Designing an antibody Fv against UPF0248 protein YN1551_2990

The target is UPF0248 protein YN1551_2990 from Saccharolobus islandicus: MKIKDAVNMIRWEYREKIDDYVIIIIDRLTENGLKEISFSELDAVDNNYLYLKSEENTVIPLHRVLMIKRKSDNALIWKR

The starting antibody, numbered sequentially along each chain, is: VH: QVQLVQSGAEVKKPGSSVKVSCKASGYTFTSYIISWVRQAPGQGLEYLGYITPEDGSTNYNDKFKGRVTITADKSTSTAYMELSSLRSEDTAVYYCARSAIFGPFLAFRVWGQGTMVTVSS VL: DVVMTQSPLSLPVTLGQPASISCRSSQSLTLDNGLTFLYWFQQRPGQSPRRLIYKVSNRSSGVPDRFSGSGSGTDFTLKISRVEAEDVGVYYCMQSLQDPPTFGQGTKLEIK

Here is the predicted structure of the unmutated complex.
């Protein structure tokens, strides 16, 4: 399953619990090289980017996405 | 508090160059793009280009191709814009502005105070 | 380049009355995913530009709720529900979908 389809499936199927889902991305600026993005911050996704709700127009290239996890049980939902 | 503080006003002769600085504070410098926008007296806003300080990559407006150079110094959290072969029509206030690091969708949320550059004989 | 056309270019308004500024783009500013990359800026006399609205209708932090944005496709509007004295200045729309980012000509708002 491609990352775009996985993201859209979670947004649609788990919309009532969307705050429980996070995307893990590569981020060289953090201590461990990873960053957690809540699905509640997500505005849209396409073939190239995650689009965040922030005033900064933050986008995340899809190739930086490593995995999707559920916070409540630490379940791995999707991985690259 | 997020701030962009620019260097002072400059008066230049035609044919010379100008280099304007933009010192960032209150945030992680390498997490954001710094863009440059100018405004001639009584005129609208015109985009010049940007730099991604993390890797030094740049994008320039084709209108200024070959005359504009944008650089960044991570150690001082400062971006620079140099415009060469100055003409009288380059007289303007030059602004730096901050946008998110990834993607081409510049939002210009934070602006510097502006630097007046006057080009006159 | 995407051409951004504002109207009116000059907008005298009575204090306390509504104001409306139109912006039209020469091509759609909307991606297939529904996001639209249209922004509004305010420039008060002698000041740097300040972003008011991002992605059509979202107010930037610290912007009063009397400012609102709307529109889709190529046609966009900035509204001020009740103009106050501090609203005097020039208003610009901008698109950032297509490189380079481009601004409208500006609309000068004055109290009459």
């Amino acid at each position: 399953m491609k990352i775009k389809d996985a993201v859209n499936m979670i947004r649609w199927e788990y919309r009532e619990k969307i705050d429980d889902y996070v995307i893990i991305i590569i981020d060289r600026l953090t201590e461990n090289g990873l960053k957690e993005i809540s699905f509640s911050e997500l505005d849209a996704v396409d073939n190239n980017y995650l689009y965040l709700k922030s005033e900064e127009n933050t986008v995340i290239p899809l190739h930086r996405v490593l995995m999707i996890k559920r916070k409540s049980d630490n379940a791995l939902i999707w991985k690259r | 508090q997020v701030q962009l503080v620019q260097s002072g006003a400059e008066v230049k002769k035609p044919g010379s160059s100008v280099k304007v600085s933009c010192k960032a504070s209150g945030y992680t410098f390498t997490s954001y793009i710094i863009s440059w926008v100018r405004q001639a007296p009584g005129q609208g806003l015109e985009y010049l280009g940007y730099i991604t300080p993390e890797d030094g990559s740049t994008n320039y407006n084709d209108k200024f191709k070959g005359r504009v150079t944008i650089t960044a110094d991570k150690s001082t959290s400062t971006a620079y814009m140099e415009l060469s072969s100055l003409r009288s029509e380059d007289t303007a206030v030059y602004y730096c502005a901050r946008s998110a690091i990834f993607g081409p969708f510049l939002a210009f949320r934070v602006w510097g105070q502006g630097t007046m550059v006057t080009v006159s004989s | 380049d995407v051409v951004m056309t504002q109207s009116p270019l000059s907008l005298p308004v009575t204090l306390g009355q509504p104001a409306s500024i139109s912006c039209r783009s020469s091509q759609s500013l909307t991606l297939d995913n529904g996001l639209t990359f249209l922004y509004w800026f305010q420039q008060r006399p002698g000041q740097s530009p300040r972003r008011l609205i991002y992605k059509v209708s979202n107010r930037s932090s610290g912007v009063p709720d009397r400012f609102s944005g709307s529109g889709s496709g190529t046609d966009f509007t900035l509204k001020i529900s009740r103009v106050e004295a501090e609203d005097v200045g020039v208003y610009y729309c901008m698109q950032s979908l297509q490189d380079p980012p481009t601004f409208g000509q500006g609309t000068k708002l004055e109290i009459k």

Every structure and binding outcome here comes from computation rather than experiment.

Is the heavy Phe105→Leu variant worth synthesizing if we want tighter binding?

Prediction: No, it probably binds worse. In CDR-H3, Phe105 lies against target Tyr49, Tyr51 and Val59. With leucine, no reliable binding pose emerges, so we can only infer that this hydrophobic patch prefers a broad aromatic ring. The starting antibody remains the parent sequence.

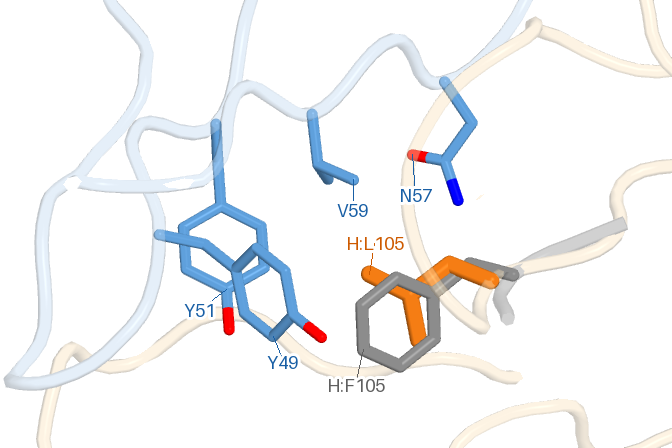
Heavy Phe105→Leu, with the old side chain gray, the new one orange, and target Tyr49, Tyr51, Asn57 and Val59 blue. Throughout, dashed lines are the polar contacts of just the one model drawn; some don't hold up in repeat predictions, and the text doesn't count them.

Suppose the parent sequence acquires heavy Arg98→Asn + light Tyr54→Trp: which way does binding move?

Prediction: Downward, most likely. Arg98 forms a salt bridge with target Glu56, and the framework residue Tyr54 rests on target Glu55. Losing the charge or enlarging the ring could each hurt, but the variant cannot be placed with confidence. Neither replacement is kept.

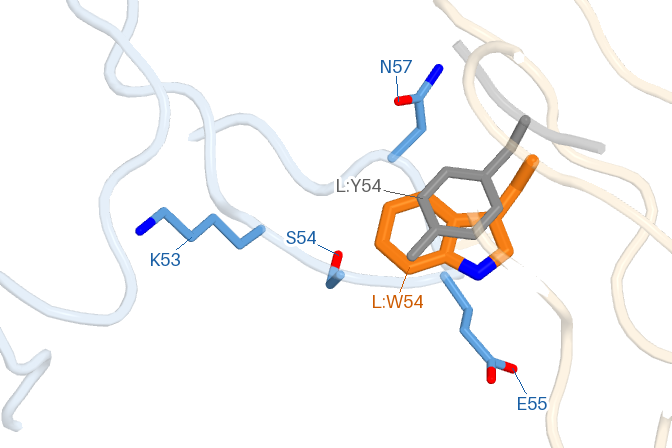
Light Tyr54→Trp beside target Lys53, Ser54, Glu55 and Asn57.

Is binding impaired by heavy Tyr32→His?

Prediction: No, it is roughly preserved. Tyr32, in CDR-H1, leans on target Glu56, which histidine only grazes. Elsewhere, heavy Glu54 gains a salt bridge with target Arg64, while contacts with target Thr58 and Glu55 thin out. These shifts may cancel, and the parent sequence stands.

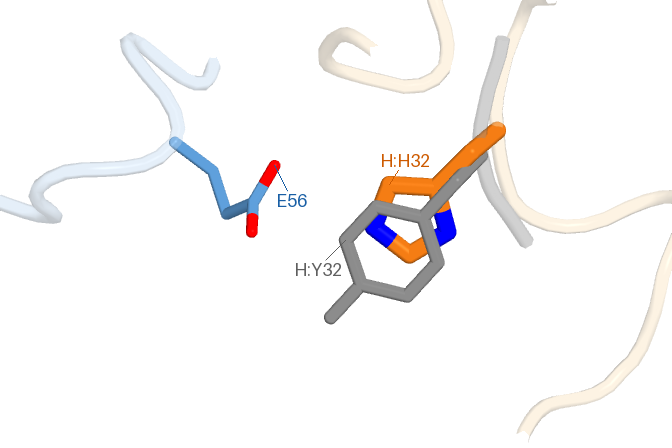
Heavy Tyr32→His beside target Glu56.

Is the light Leu35→Phe variant going to bind the target worse?

Prediction: Yes, far worse. Leu35, in CDR-L1, nestles against target Asp43, Ala44 and Tyr51. A rigid ring may be too bulky there, though the variant's pose is too uncertain to show it. Leucine stays.

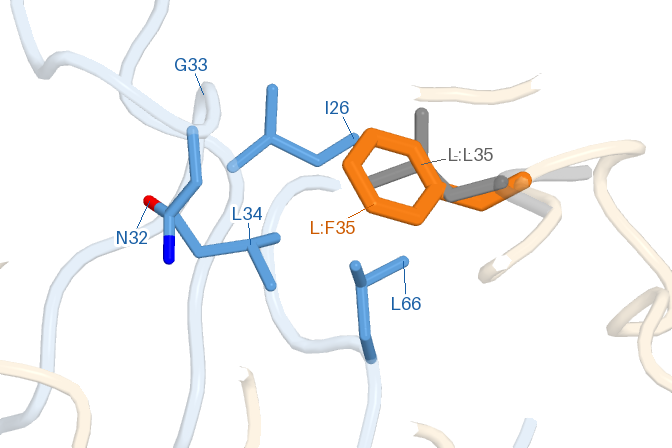
Light Leu35→Phe, with the old binder laid onto the new pose, near target Ile26, Asn32, Gly33, Leu34 and Leu66.

Does heavy Glu54→Asp + heavy Phe102→Tyr reduce binding?

Prediction: No, it increases it slightly. In CDR-H2, Glu54 hardly meets target Arg28, whereas the shorter aspartate forms a salt bridge with it. In CDR-H3, Tyr102 keeps the ring's contacts with target Val59, Pro61 and Arg64, adds Ile60, and hydrogen-bonds to Arg64. Either replacement could supply the gain, and both enter the parent sequence.

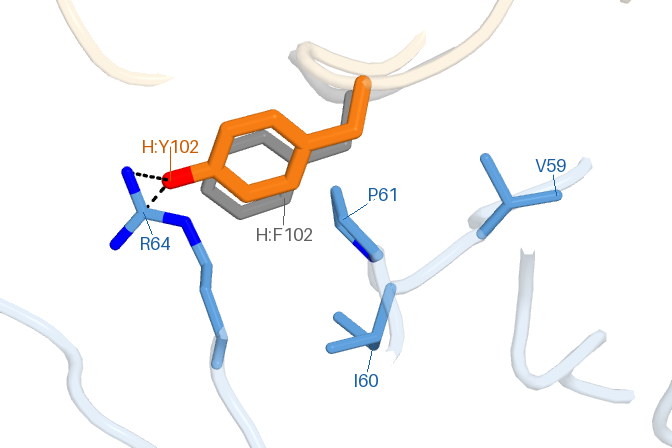
Heavy Phe102→Tyr beside target Val59, Ile60, Pro61 and Arg64.

Is light Asn33→Val worth making if the goal is tighter binding?

Prediction: Yes, it likely binds better. This CDR-L1 position touches target Ala44 before and after, so the contacts alone do not explain the gain. A nonpolar side chain may simply suit alanine's methyl group better than an amide does. Valine is carried forward.

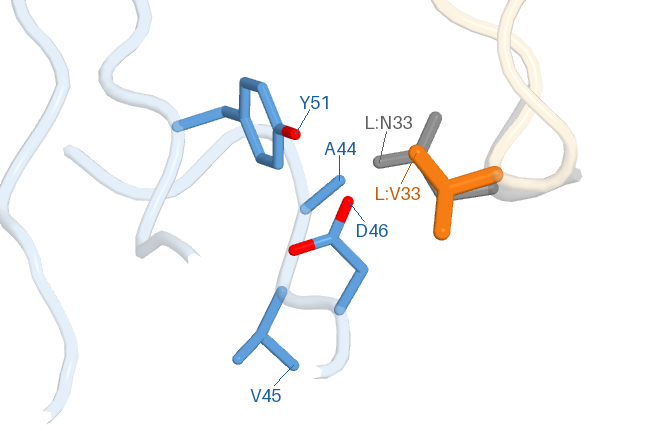
Light Asn33→Val beside target Ala44, Val45, Asp46 and Tyr51.

If the parent sequence takes on heavy Thr30→Tyr + light Tyr54→Asn, where does binding go?

Prediction: Probably nowhere; it stays about flat. In CDR-H1, Tyr30 settles against target Leu29, which threonine only brushes. Light Asn54 trades the ring's contact with target Glu55 for a hydrogen bond to target Asn57, and heavy Arg109 loses a salt bridge with that glutamate. Gains and losses seem to balance, and neither replacement is adopted.

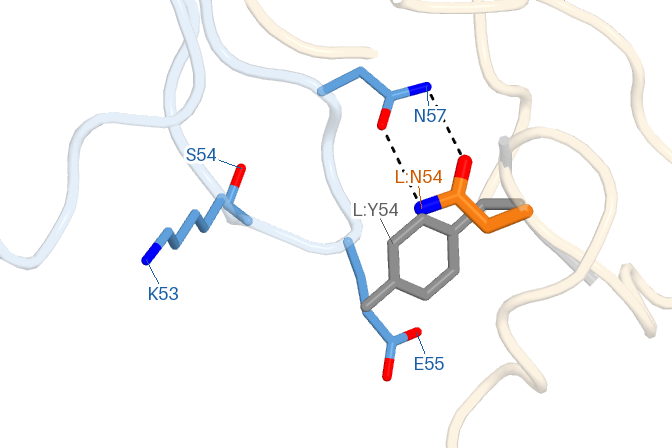
Light Tyr54→Asn beside target Lys53, Ser54, Glu55 and Asn57.

Is binding impaired by light Leu31→Met + light Val33→Asn?

Prediction: Yes, it is impaired. These CDR-L1 positions still touch target Tyr51 and Ala44, respectively. However, heavy Asp54 loses its salt bridge, and heavy Pro104 and Phe105 leave target Tyr49. Undoing the favorable valine plausibly contributes, but this step cannot separate that from methionine's effect. Both are dropped.

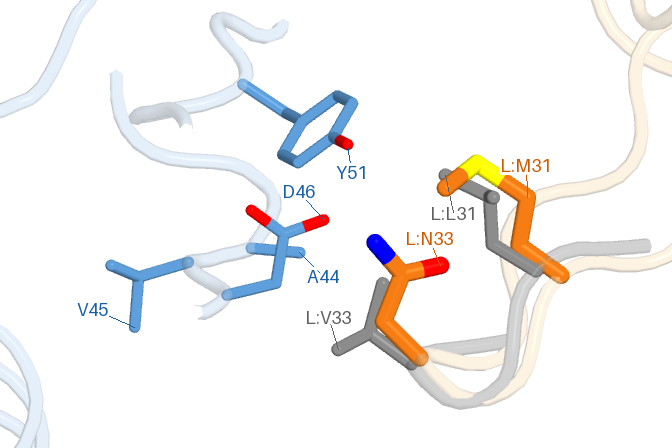
Light Leu31→Met + light Val33→Asn beside target Ala44, Val45, Asp46 and Tyr51.

Will a variant with heavy Thr30→Ile + heavy Ile101→Arg + heavy Pro104→Lys + heavy Ala107→Ser bind worse?

Prediction: No, better. Ile30 firms up the faint contact with target Leu29. In CDR-H3, where Ile101 has no consistent partner, arginine reaches Leu29 too and forms a salt bridge with target Asp27, despite the like charges of target Arg28 and Arg64 nearby. Lys104 keeps proline's contact with target Tyr49. Ser107 exchanges alanine's contact with target Asn57 for a hydrogen bond to the backbone of target Glu56, while the backbone of heavy Phe105 now bonds to Asn57. All four join the parent sequence, and none can be credited alone.

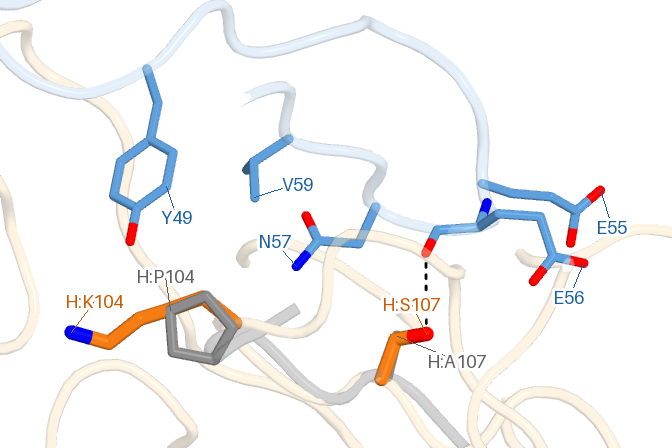
Heavy Pro104→Lys + heavy Ala107→Ser beside target Tyr49, Glu55, Glu56, Asn57 and Val59.

Does light Leu35→Tyr reduce binding to the target?

Prediction: Yes, it reduces it. Tyrosine still meets target Asp43 and Tyr51 but loses Ala44, and heavy Phe105 lets go of target Tyr51 and Asn57. Together with the phenylalanine step, this suggests that the site accommodates rings poorly. We keep leucine.

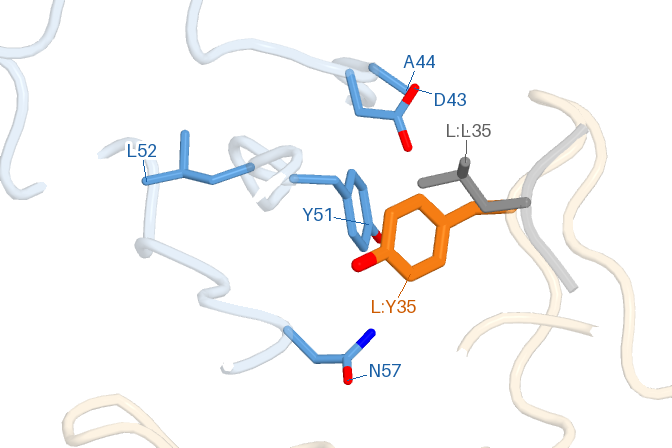
Light Leu35→Tyr beside target Asp43, Ala44, Tyr51, Leu52 and Asn57.

For tighter binding, is heavy Ala100→Gly + heavy Arg101→Pro + heavy Phe105→Leu + light Leu35→Ile worth synthesizing?

Prediction: No, it probably binds far worse. Glycine only skims target Glu56 and Thr58, where alanine sits snugly. Proline touches Thr58 but forfeits the salt bridge with target Asp27, and Leu105 loses target Tyr49 and the bond to Asn57. Light Ile35 retains leucine's partners, which points toward the CDR-H3 replacements without isolating any. The parent sequence is unchanged.

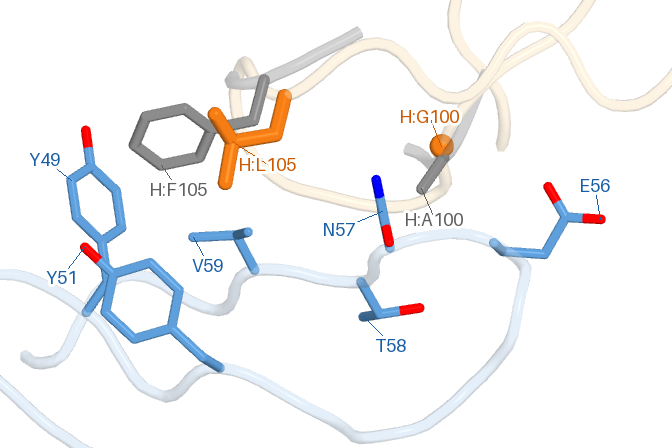
Heavy Ala100→Gly + heavy Phe105→Leu beside target Tyr49, Tyr51 and Glu56 through Val59.

Imagine the parent sequence with heavy Ser107→Gln: in which direction does binding move?

Prediction: Probably neither; it stays about level. The longer glutamine touches and hydrogen-bonds to target Thr58, replacing serine's bond to the backbone of target Glu56. Heavy Tyr32 and Ala100 also slip off that glutamate. The exchange appears even, and serine remains.

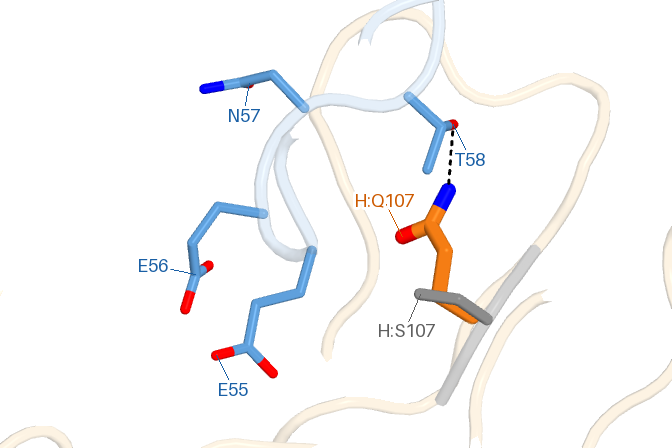
Heavy Ser107→Gln beside target Glu55, Glu56, Asn57 and Thr58.

Is binding impaired by heavy Ile30→Tyr + heavy Arg109→Tyr + light Tyr54→Asn + light Lys55→His?

Prediction: Yes, severely. Tyr30 maintains the contact with target Leu29. Tyr109 still touches target Glu55 and Glu56, hydrogen-bonding to the former, but cannot reproduce arginine's salt bridges with them. Light Asn54 and His55 both turn to target Asn57, the first leaving Glu55 and the second giving up lysine's salt bridge with target Asp43 and its bond to the Leu52 backbone. Lost charge pairing on this acidic surface is a likely cause, and nothing is kept.

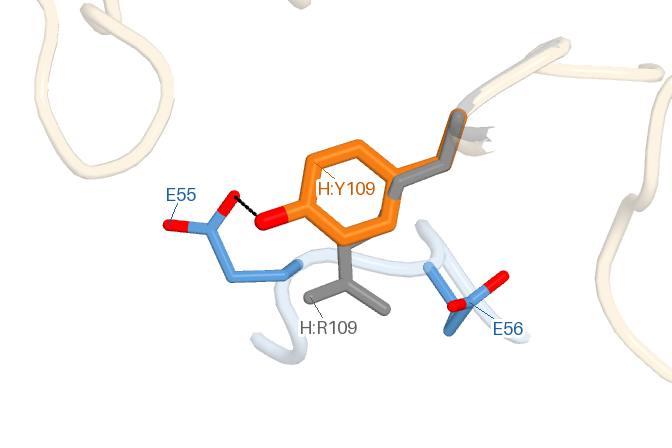
Heavy Arg109→Tyr beside target Glu55 and Glu56.

Is heavy Asp54→Gly + heavy Tyr102→Gly + heavy Phe105→Leu + heavy Arg109→Asn going to bind worse?

Prediction: Yes, much worse. Gly54 loses its hold on target Arg28, although heavy Asp55 takes over the salt bridge. Of the ring's contacts, Gly102 retains only a glancing one with target Val59. Leu105 misses target Tyr49 and Tyr51, and Asn109 offers target Glu56 a hydrogen bond in place of charge pairing. These losses probably add up, and the parent sequence stands.

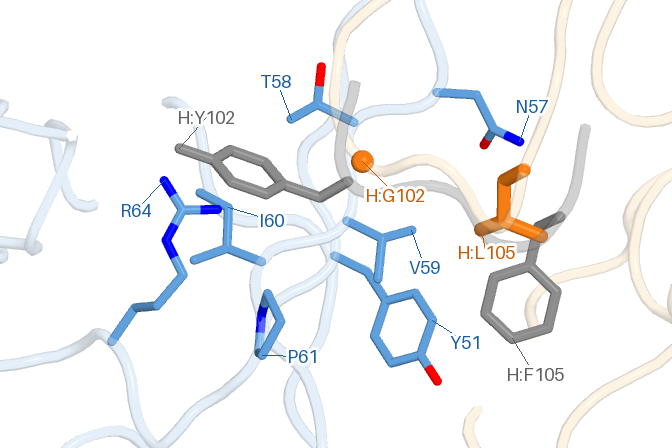
Heavy Tyr102→Gly + heavy Phe105→Leu beside target Tyr51, Asn57 through Pro61, and Arg64.

Does heavy Tyr102→Asn + light Leu97→Val reduce binding?

Prediction: Yes, it does. Tyr102 spans target Val59, Ile60, Pro61 and Arg64, while asparagine reaches only Val59. Light position 97, in CDR-L3, has no lasting target contact either way. The missing ring is thus the likelier cause, though valine could act indirectly. Neither is retained.

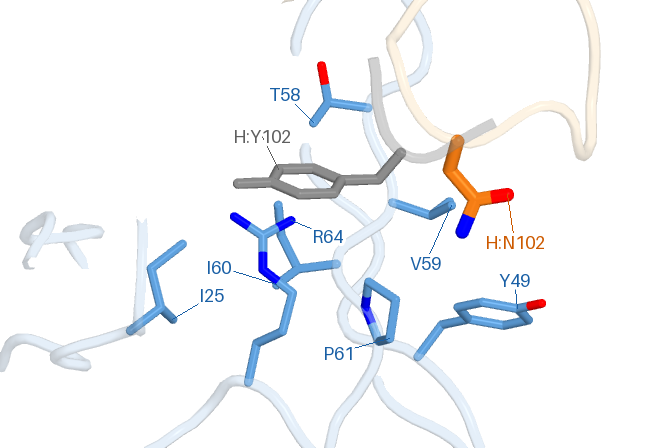
Heavy Tyr102→Asn beside target residues including Val59, Ile60, Pro61 and Arg64.

The best design overall carries heavy Thr30→Ile + Glu54→Asp + Ile101→Arg + Phe102→Tyr + Pro104→Lys + Ala107→Ser, together with light Asn33→Val. It is predicted to bind far better than the starting antibody, through an interface modelled with moderate confidence.

Its sequence is: VH: QVQLVQSGAEVKKPGSSVKVSCKASGYTFISYIISWVRQAPGQGLEYLGYITPDDGSTNYNDKFKGRVTITADKSTSTAYMELSSLRSEDTAVYYCARSARYGKFLSFRVWGQGTMVTVSS VL: DVVMTQSPLSLPVTLGQPASISCRSSQSLTLDVGLTFLYWFQQRPGQSPRRLIYKVSNRSSGVPDRFSGSGSGTDFTLKISRVEAEDVGVYYCMQSLQDPPTFGQGTKLEIK

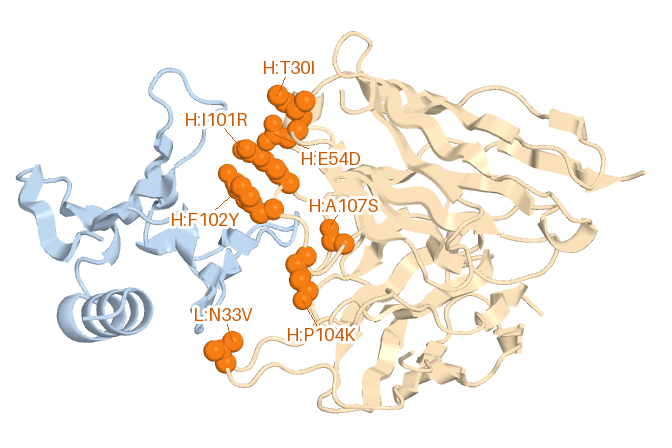
The final complex, with the target pale blue, the binder pale orange, and side chains that differ from the start as orange spheres.

What, then, does this target want from a binder? The predictions favor aromatic rings in CDR-H3: phenylalanine at heavy 105 against target Tyr49, Tyr51 and Val59, and tyrosine at heavy 102 across target Val59 through Pro61 and Arg64. Around target Ala44 they favor aliphatic side chains, with valine at light 33 and leucine at light 35.

They also favor matched charges: heavy Arg98 and Arg109 and light Arg51 around target Glu55 and Glu56, light Lys55 at target Asp43, heavy Arg101 at target Asp27, and heavy Asp54 at target Arg28. Support for these pairings, as for the ring at heavy 102, comes from modelled contacts and combined replacements. Heavy 32 and 107 appear more tolerant. The predictions argue against shrinking the CDR-H3 rings, putting a ring at light 35, or stripping positive charge from the positions facing the target's acidic residues.